Student: An arginine stands out at this helical site, a long positive side chain beside a run of leucines. The target is biogenesis of lysosome-related organelles complex 1 subunit 7 from Gamasina, or possibly one domain of it.

Target sequence: MSGNASSSDQSSENIDALTEGLTTLLTPCLVQIEQQVLETRKSQQLLGEQIDLLSVELRRITDSTRASPLIDSYIKKLLAAKRKIIVINSVLQATQERAHKLQENIRRDTVKYQVQLDTMAL

Starting minibinder: MPRRLSEEEARELARRAIELVRRKLRERAPGSPTIRLLANAFEPTYDETISIMASILAGMTPEQAERYIAMIIAQLDSFLDSVERDDDDDDD

Co-folded model of the target and the binder:
Amino acid sequence: MSGNASSSDQSSENIDALTEGLTTLLTPCLVQIEQQVLETRKSQQLLGEQIDLLSVELRRITDSTRASPLIDSYIKKLLAAKRKIIVINSVLQATQERAHKLQENIRRDTVKYQVQLDTMAL
Amino acid sequence: MPRRLSEEEARELARRAIELVRRKLRERAPGSPTIRLLANAFEPTYDETISIMASILAGMTPEQAERYIAMIIAQLDSFLDSVERDDDDDDD
């Protein structure tokens, strides 16, 4: 019933439908944000695991053939990539918190504003 | 003659309203990281959002549809004001 055009006539059902208006329109956008954060987090986790595996193998080569400046350079680059993953995960956490805050702000402000607008004729 | 909107009329009216929503998000995005996040996420959902509004407007009279769209825009403005206030508090 909520979100149905027939529920926009009046009473508490009318208020529920109007309260859902902005939320309904922005929901696909909020879902998109959550899905992008999830996919990016999974990708960064997988990349981190692959960096760890490669680092282990490079260190095994260094141990068995004595250290090489070239292999050490690659290990240093892998560690730098790992630090960038940490920064990216921090940005993703902040993005997820903002998306959650958006969702809560929509619910709070929509209810308050909707009560005021119901005194206007629809 | 309170004629109800056809599906084609409702979709065109929805497109115009959602274009206004998109413009409002773009205008305020530079001043708010949170609104910028929302504006960026709105782009790939643009057509779906038009379809959602078109289905809501279908069967309304033009006068009812105009009032509904005005209400949605006012809700959006109030919401974006609230988001900007929250972002200012976080920017200490």
């Amino acid at each position: 019933m909520s979100g149905n055009a027939s529920s926009s006539d009046q009473s508490s059902e009318n208020i529920d439908a109007l309260t859902e208006g902005l939320t309904t329109l922005l929901t696909p956008c909020l879902v998109q944000i959550e899905q992008q954060v999830l996919e990016t987090r999974k990708s960064q986790q997988l990349l981190g695991e692959q960096i760890d595996l490669l680092s282990v193998e490079l260190r095994r080569i260094t141990d068995s053939t004595r250290a090489s400046p070239l292999i050490d350079s690659y290990i240093k680059k892998l560690l730098a990539a790992k630090r960038k993953i940490i920064v990216i995960n921090s940005v993703l956490q902040a993005t997820q918190e903002r998306a959650h805050k958006l969702q809560e702000n929509i619910r709070r402000d929509t209810v308050k504003y909707q009560v005021q607008l119901d005194t206007m004729a629809l | 003659m309170p004629r109800r909107l056809s599906e084609e009329e409702a979709r065109e009216l929805a497109r115009r309203a959602i274009e206004l929503v998109r413009r409002k998000l773009r205008e305020r995005a530079p001043g708010s990281p949170t609104i910028r996040l929302l504006a960026n996420a709105f782009e790939p959902t643009y057509d779906e959002t038009i379809s959602i509004m078109a289905s809501i407007l279908a069967g309304m009279t033009p006068e009812q549809a105009e009032r509904y769209i005005a209400m949605i825009i006012a809700q959006l403005d109030s919401f974006l004001d609230s988001v900007e206030r929250d972002d200012d508090d976080d920017d200490d």

Tutor: That is the target's Arg98, and the binder meets the site with its second and third helices. Every structure and binding effect here is a model's prediction, presumably a reasonable guess, but never a measurement.

Student: The first round changes the binder's leucine 38 to lysine. What happens?

Tutor: It is predicted to be very harmful. Leu38, on helix 2, lies against the target's Cys29 and Leu102, and with lysine the complex cannot be modelled reliably. A charge probably suits that greasy spot poorly.

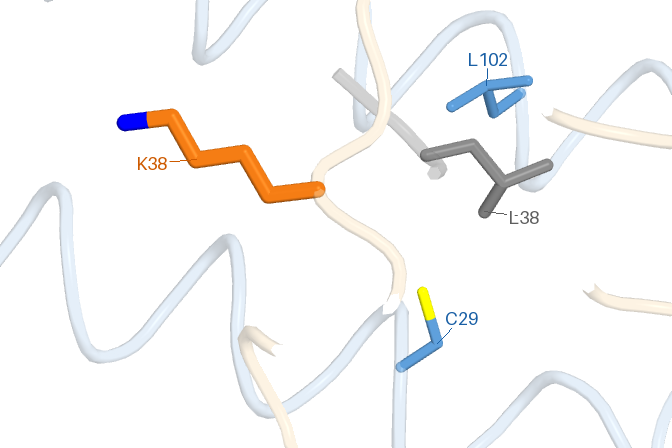
Leucine 38 to lysine, overlaid on the earlier pose near Cys29 and Leu102, with the old side chain gray, the new orange and target residues blue. These views use one predicted model apiece and draw its polar contacts as dashes; a bond that most other predictions lack is treated as absent in the text.

Student: What about phenylalanine 79 to serine?

Tutor: That is predicted to be harmless, with no real gain, so it is not kept. On helix 3, Phe79 touches the target's Leu22, Leu26, Leu102, Asn105 and Ile106, while serine only grazes the patch. The binder's Phe42 now reaches Leu26, perhaps compensating.

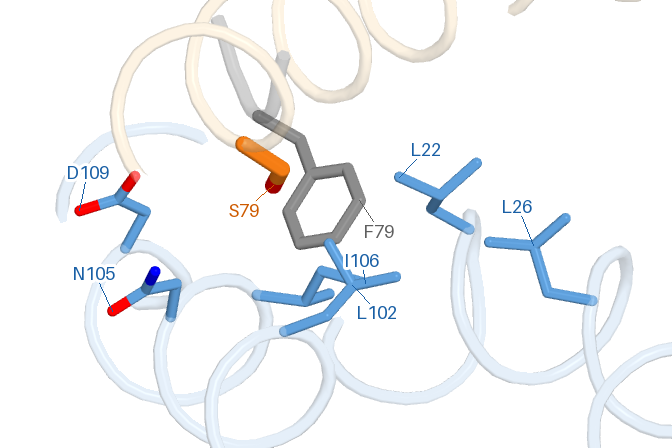
Phenylalanine 79 to serine, with target Leu22, Leu26, Leu102 and Ile106.

Student: And leucine 37 to isoleucine, threonine 45 to phenylalanine, tyrosine 68 to leucine and aspartate 86 to glutamate together?

Tutor: The set is computed to be strongly unfavorable, leaving no trustworthy complex. It disturbs contacts with the target's Ile33, Thr95, Pro28, Gln32 and Leu18 at once, so no single substitution can be blamed.

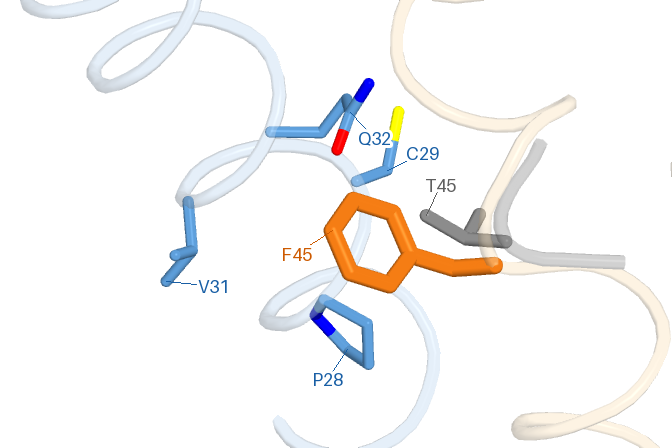
Threonine 45 to phenylalanine, overlaid on the earlier pose near target Pro28 and Gln32.

Student: Leucine 37 to phenylalanine, alone?

Tutor: It is predicted to be harmful. Leu37, on helix 2, bridges the target's Ile33 and Thr95, but the ring keeps only Thr95, and the binder's Thr45 loses Gln32. Shape seems to matter beyond hydrophobicity.

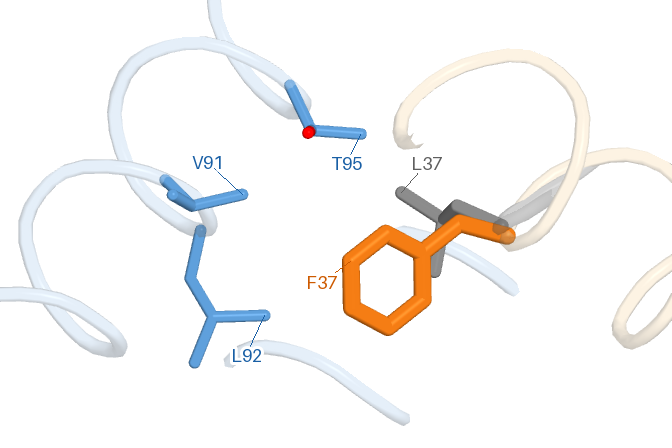
Leucine 37 to phenylalanine near target Val91, Leu92 and Thr95, with the old binder overlaid on the new pose.

Student: How does threonine 45 to tyrosine fare?

Tutor: It is computed to be highly unfavorable. Thr45 rests against the target's Pro28 and Gln32, and tyrosine leaves the binder's placement uncertain. There may be too little room for a ring.

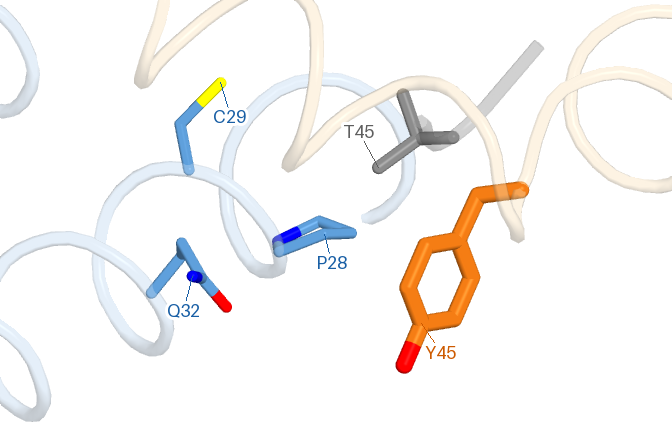
Threonine 45 to tyrosine, with target Pro28, Cys29 and Gln32.

Student: Alanine 41 to glycine?

Tutor: This is predicted to be helpful and becomes the current lead. Ala41, on helix 2, presses on the target's Gln32 and Ile33, which glycine merely brushes. The binder's Phe42 takes over Cys29 from Leu38. Losing the methyl may let the helices settle together better.

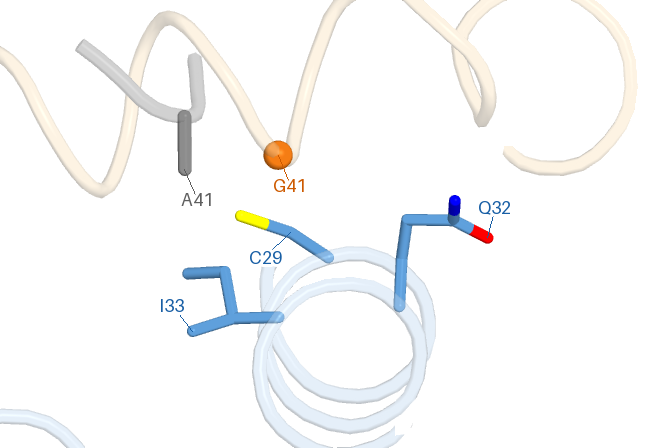
Alanine 41 to glycine, with target Cys29, Gln32 and Ile33.

Student: What does methionine 53 to tyrosine do?

Tutor: It is predicted to be harmless but no advance, so the current lead stands. Met53 touches the target's Leu25. Tyrosine adds Thr24 and hydrogen bonds to the backbone of Gly21 and Leu25, yet the extra contacts bring no evident benefit.

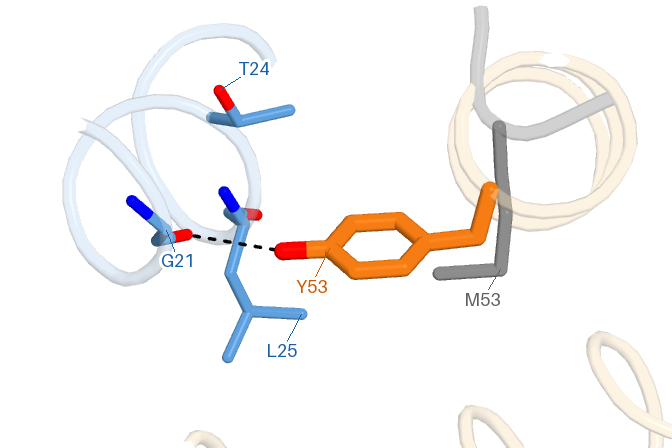
Methionine 53 to tyrosine, with target Gly21, Thr24 and Leu25.

Student: Now threonine 34 to glutamate, leucine 37 to tyrosine, phenylalanine 42 to leucine and threonine 45 to arginine?

Tutor: Together they are predicted to be severely harmful, and no dependable arrangement emerges. Thr34 hydrogen-bonds to the target's Arg98, so glutamate looks plausible, but added bulk at 37 and 45 could mask any benefit.

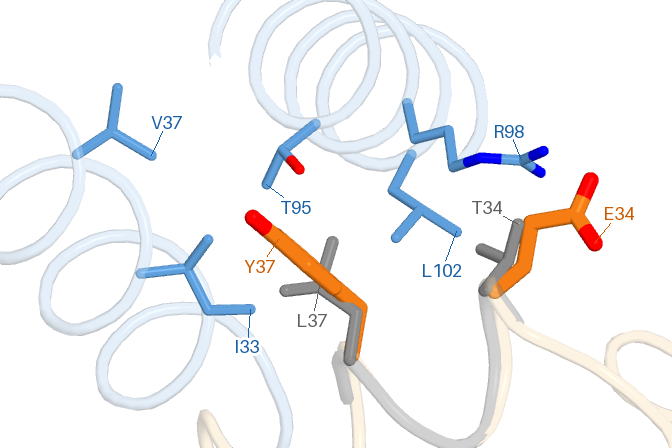
Leucine 37 to tyrosine and threonine 34 to glutamate, overlaid on the earlier pose near target Ile33, Thr95 and Arg98.

Student: And just threonine 34 to serine?

Tutor: That is computed to be favorable, and joins Gly41 in the current lead. Serine keeps the hydrogen bond to the target's Arg98 and the contact with Leu102. The binder's Pro33 gains Arg98 and Leu37 gains Ala99, though Phe79 loses Leu102. A smaller hydroxyl side chain perhaps lets this end of helix 2 sit closer.

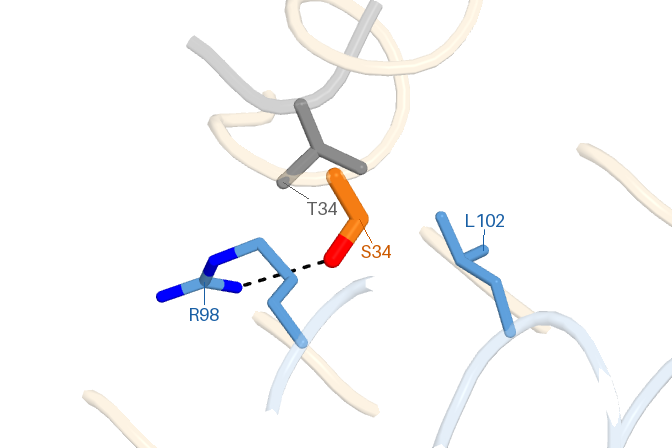
Threonine 34 to serine, with target Arg98 and Leu102.

Student: Glycine 41 to isoleucine?

Tutor: It is predicted to be very harmful. Glycine skims the target's Cys29, Gln32 and Ile33, whereas isoleucine yields no convincing complex. The branched side chain likely wedges the helices apart.

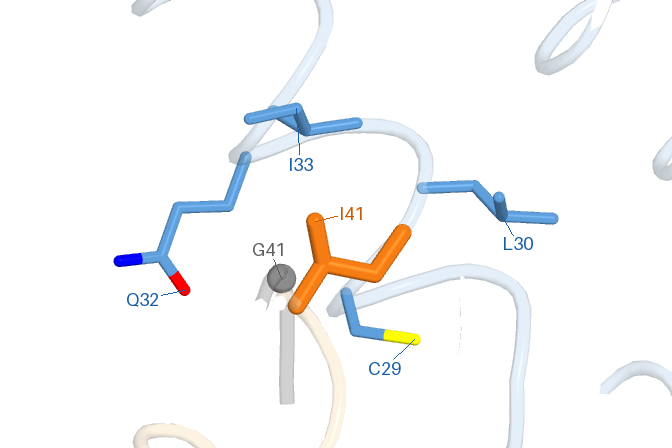
Glycine 41 to isoleucine, with target Cys29, Gln32 and Ile33.

Student: How about leucine 37 to isoleucine, leucine 38 to valine, threonine 45 to serine and methionine 71 to tyrosine?

Tutor: These are computed to be strongly unfavorable. Ile37 loses the target's Arg98 and Ala99, and Ser45 loses Cys29 and Gln32, while Val38 and Tyr71 keep their predecessors' partners. Helix 2 appears to loosen, though the cause is not isolated.

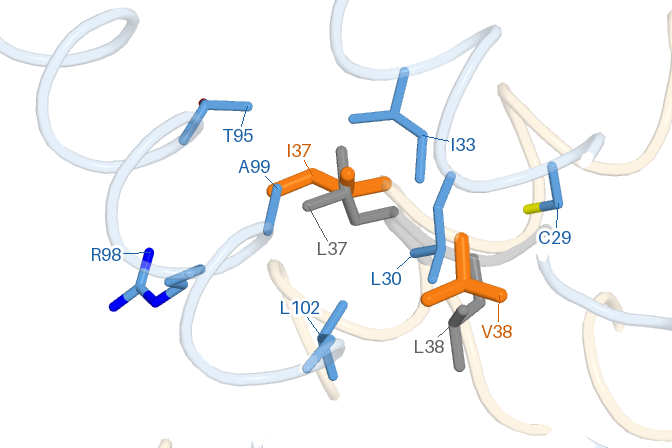
Leucine 37 to isoleucine and leucine 38 to valine, with target Ile33, Thr95, Arg98 and Leu102.

Student: Leucine 37 to aspartate, leucine 38 to tryptophan, glutamate 48 to phenylalanine and methionine 71 to phenylalanine?

Tutor: The combination is predicted to be highly harmful, with no reliable docking. Charge beside the target's Ile33 and a large ring against Leu102 are both suspects.

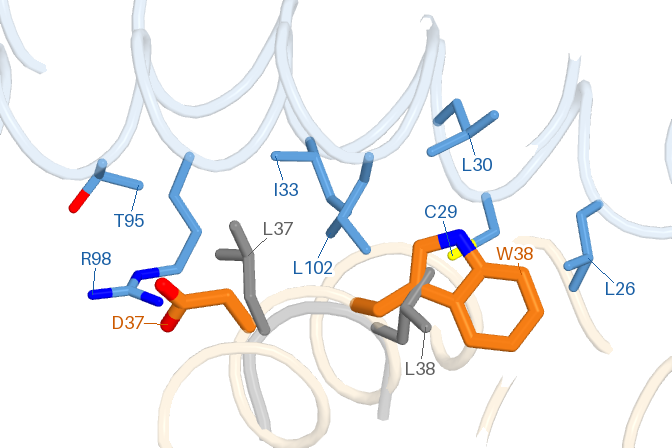
Leucine 38 to tryptophan and leucine 37 to aspartate, overlaid on the earlier pose near target Ile33, Thr95 and Leu102.

Student: What of glycine 41 to arginine?

Tutor: It is computed to be very unfavorable. Glycine's close approach to the target's Gln32 and Ile33 gives way to an uncertain placement. Since both greasy and charged bulk fare badly here, size is the likely problem.

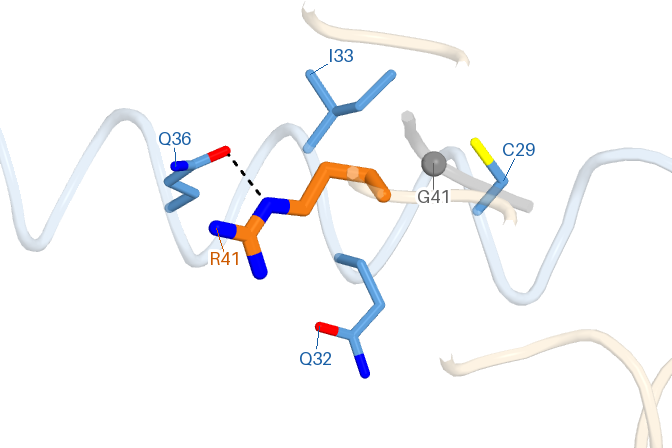
Glycine 41 to arginine, with target Cys29, Gln32, Ile33 and Gln36.

Student: Proline 33 to leucine, methionine 71 to arginine, glutamine 75 to arginine and phenylalanine 79 to glutamate?

Tutor: This round is predicted to be severely harmful, and the complex cannot be placed with confidence. Gln75 hydrogen-bonds to the backbone of the target's Leu22. The helix 3 substitutions bring charges to the hydrophobic surface around Leu18, Leu22 and Tyr113, which may be the trouble.

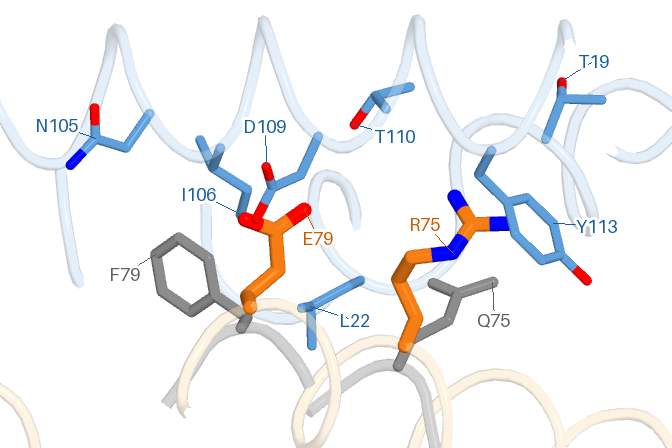
Phenylalanine 79 to glutamate and glutamine 75 to arginine, overlaid on the earlier pose near target Leu22, Ile106 and Tyr113.

Student: Leucine 37 to phenylalanine, isoleucine 56 to serine, valine 83 to alanine and aspartate 87 to isoleucine?

Tutor: They are computed to be strongly unfavorable, giving no credible complex. Phe37 is already a predicted liability alone. The set also removes Asp87's salt bridge to the target's Arg98 and shortens Val83 against Leu102.

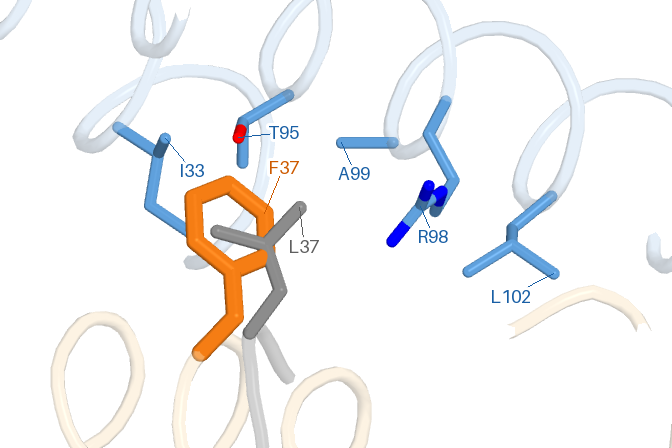
Leucine 37 to phenylalanine, with target Ile33, Thr95, Arg98 and Ala99.

Student: Valine 21 to methionine?

Tutor: It is predicted to be harmless, essentially neutral, and is not carried forward. Val21, on helix 1, has no steady target contact, and methionine just grazes the target's Leu22 and Leu26, probably too lightly to matter.

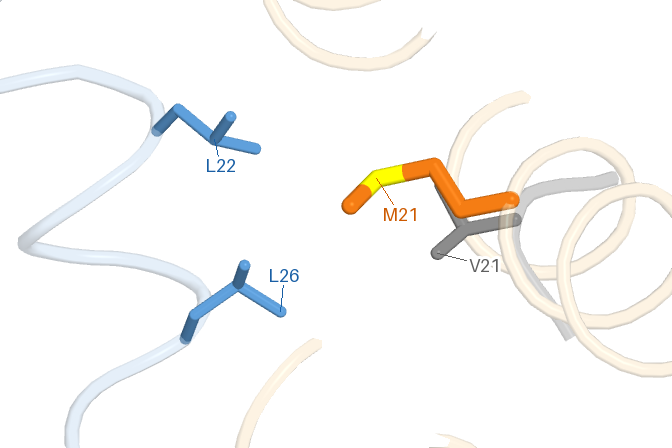
Valine 21 to methionine, with target Leu22 and Leu26.

Student: Leucine 37 to alanine, glutamate 48 to asparagine, phenylalanine 79 to alanine and aspartate 86 to isoleucine?

Tutor: The group is predicted to be very harmful, with the binding geometry unresolved. It trims hydrophobic side chains on both helices and removes Asp86's hydrogen bond to the target's Asn105. Serine is tolerated at 79 in the starting design, so that loss may not be the cause.

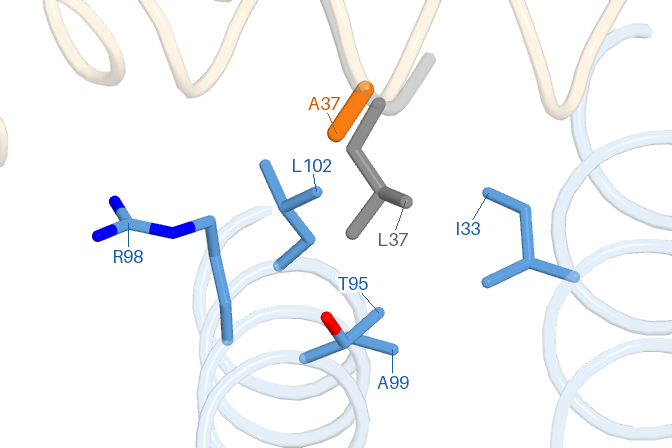
Leucine 37 to alanine, overlaid on the earlier pose near target Ile33, Thr95 and Ala99.

Student: Methionine 53 to tyrosine, methionine 71 to glycine, alanine 74 to glycine and aspartate 86 to glutamate?

Tutor: Together they are computed to be favorable and become the current lead. The longer Glu86 keeps the hydrogen bond to the target's Asn105 and trades contact with Lys101 for a salt bridge with Arg108. Tyr53 touches Thr24 and hydrogen-bonds to Leu25's backbone. Gly71 gives up Leu18 and Tyr113, and position 74 still contacts nothing steadily. Tyr53 alone is neutral in an earlier design, and no substitution can be singled out for credit.

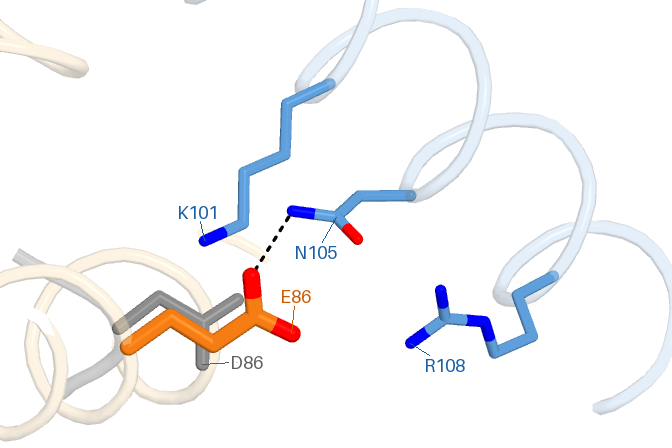
Aspartate 86 to glutamate, with target Lys101, Asn105 and Arg108.

Student: Which design is best overall?

Tutor: That one, carrying Ser34, Gly41, Tyr53, Gly71, Gly74 and Glu86. It is predicted to be far better than the start, with a confidently modelled interface.

Final sequence: MPRRLSEEEARELARRAIELVRRKLRERAPGSPSIRLLANGFEPTYDETISIYASILAGMTPEQAERYIAGIIGQLDSFLDSVEREDDDDDD

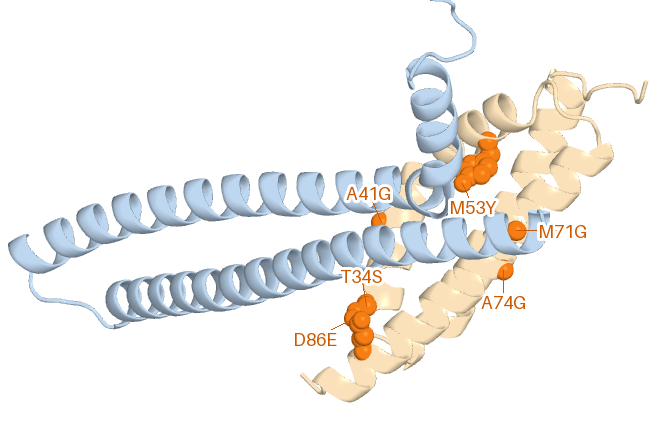
The final complex, with the target pale blue, the binder pale orange and side chains that differ from the start as orange spheres.

Student: So what does this target want?

Tutor: The predictions favor a close-fitting helix 2: serine at 34 for the target's Arg98, leucine at 37 between Ile33 and Thr95, leucine at 38 against Leu102, glycine at 41, and a compact threonine at 45 beside Pro28 and Gln32.

In the best design, the binder's Phe42, Tyr53, Leu76 and Phe79 cover the target's Leu22, Leu25 and Leu26, though 53 and 79 tolerate some change. Its acidic Glu86, Asp87 and Asp90 pair with the target's Arg108, Arg98 and Lys101 respectively, although none is tested alone.

The predictions argue against bulk at 41, rings at 37 or 45, and lysine at 38, and more tentatively against charges on the hydrophobic face of helix 3.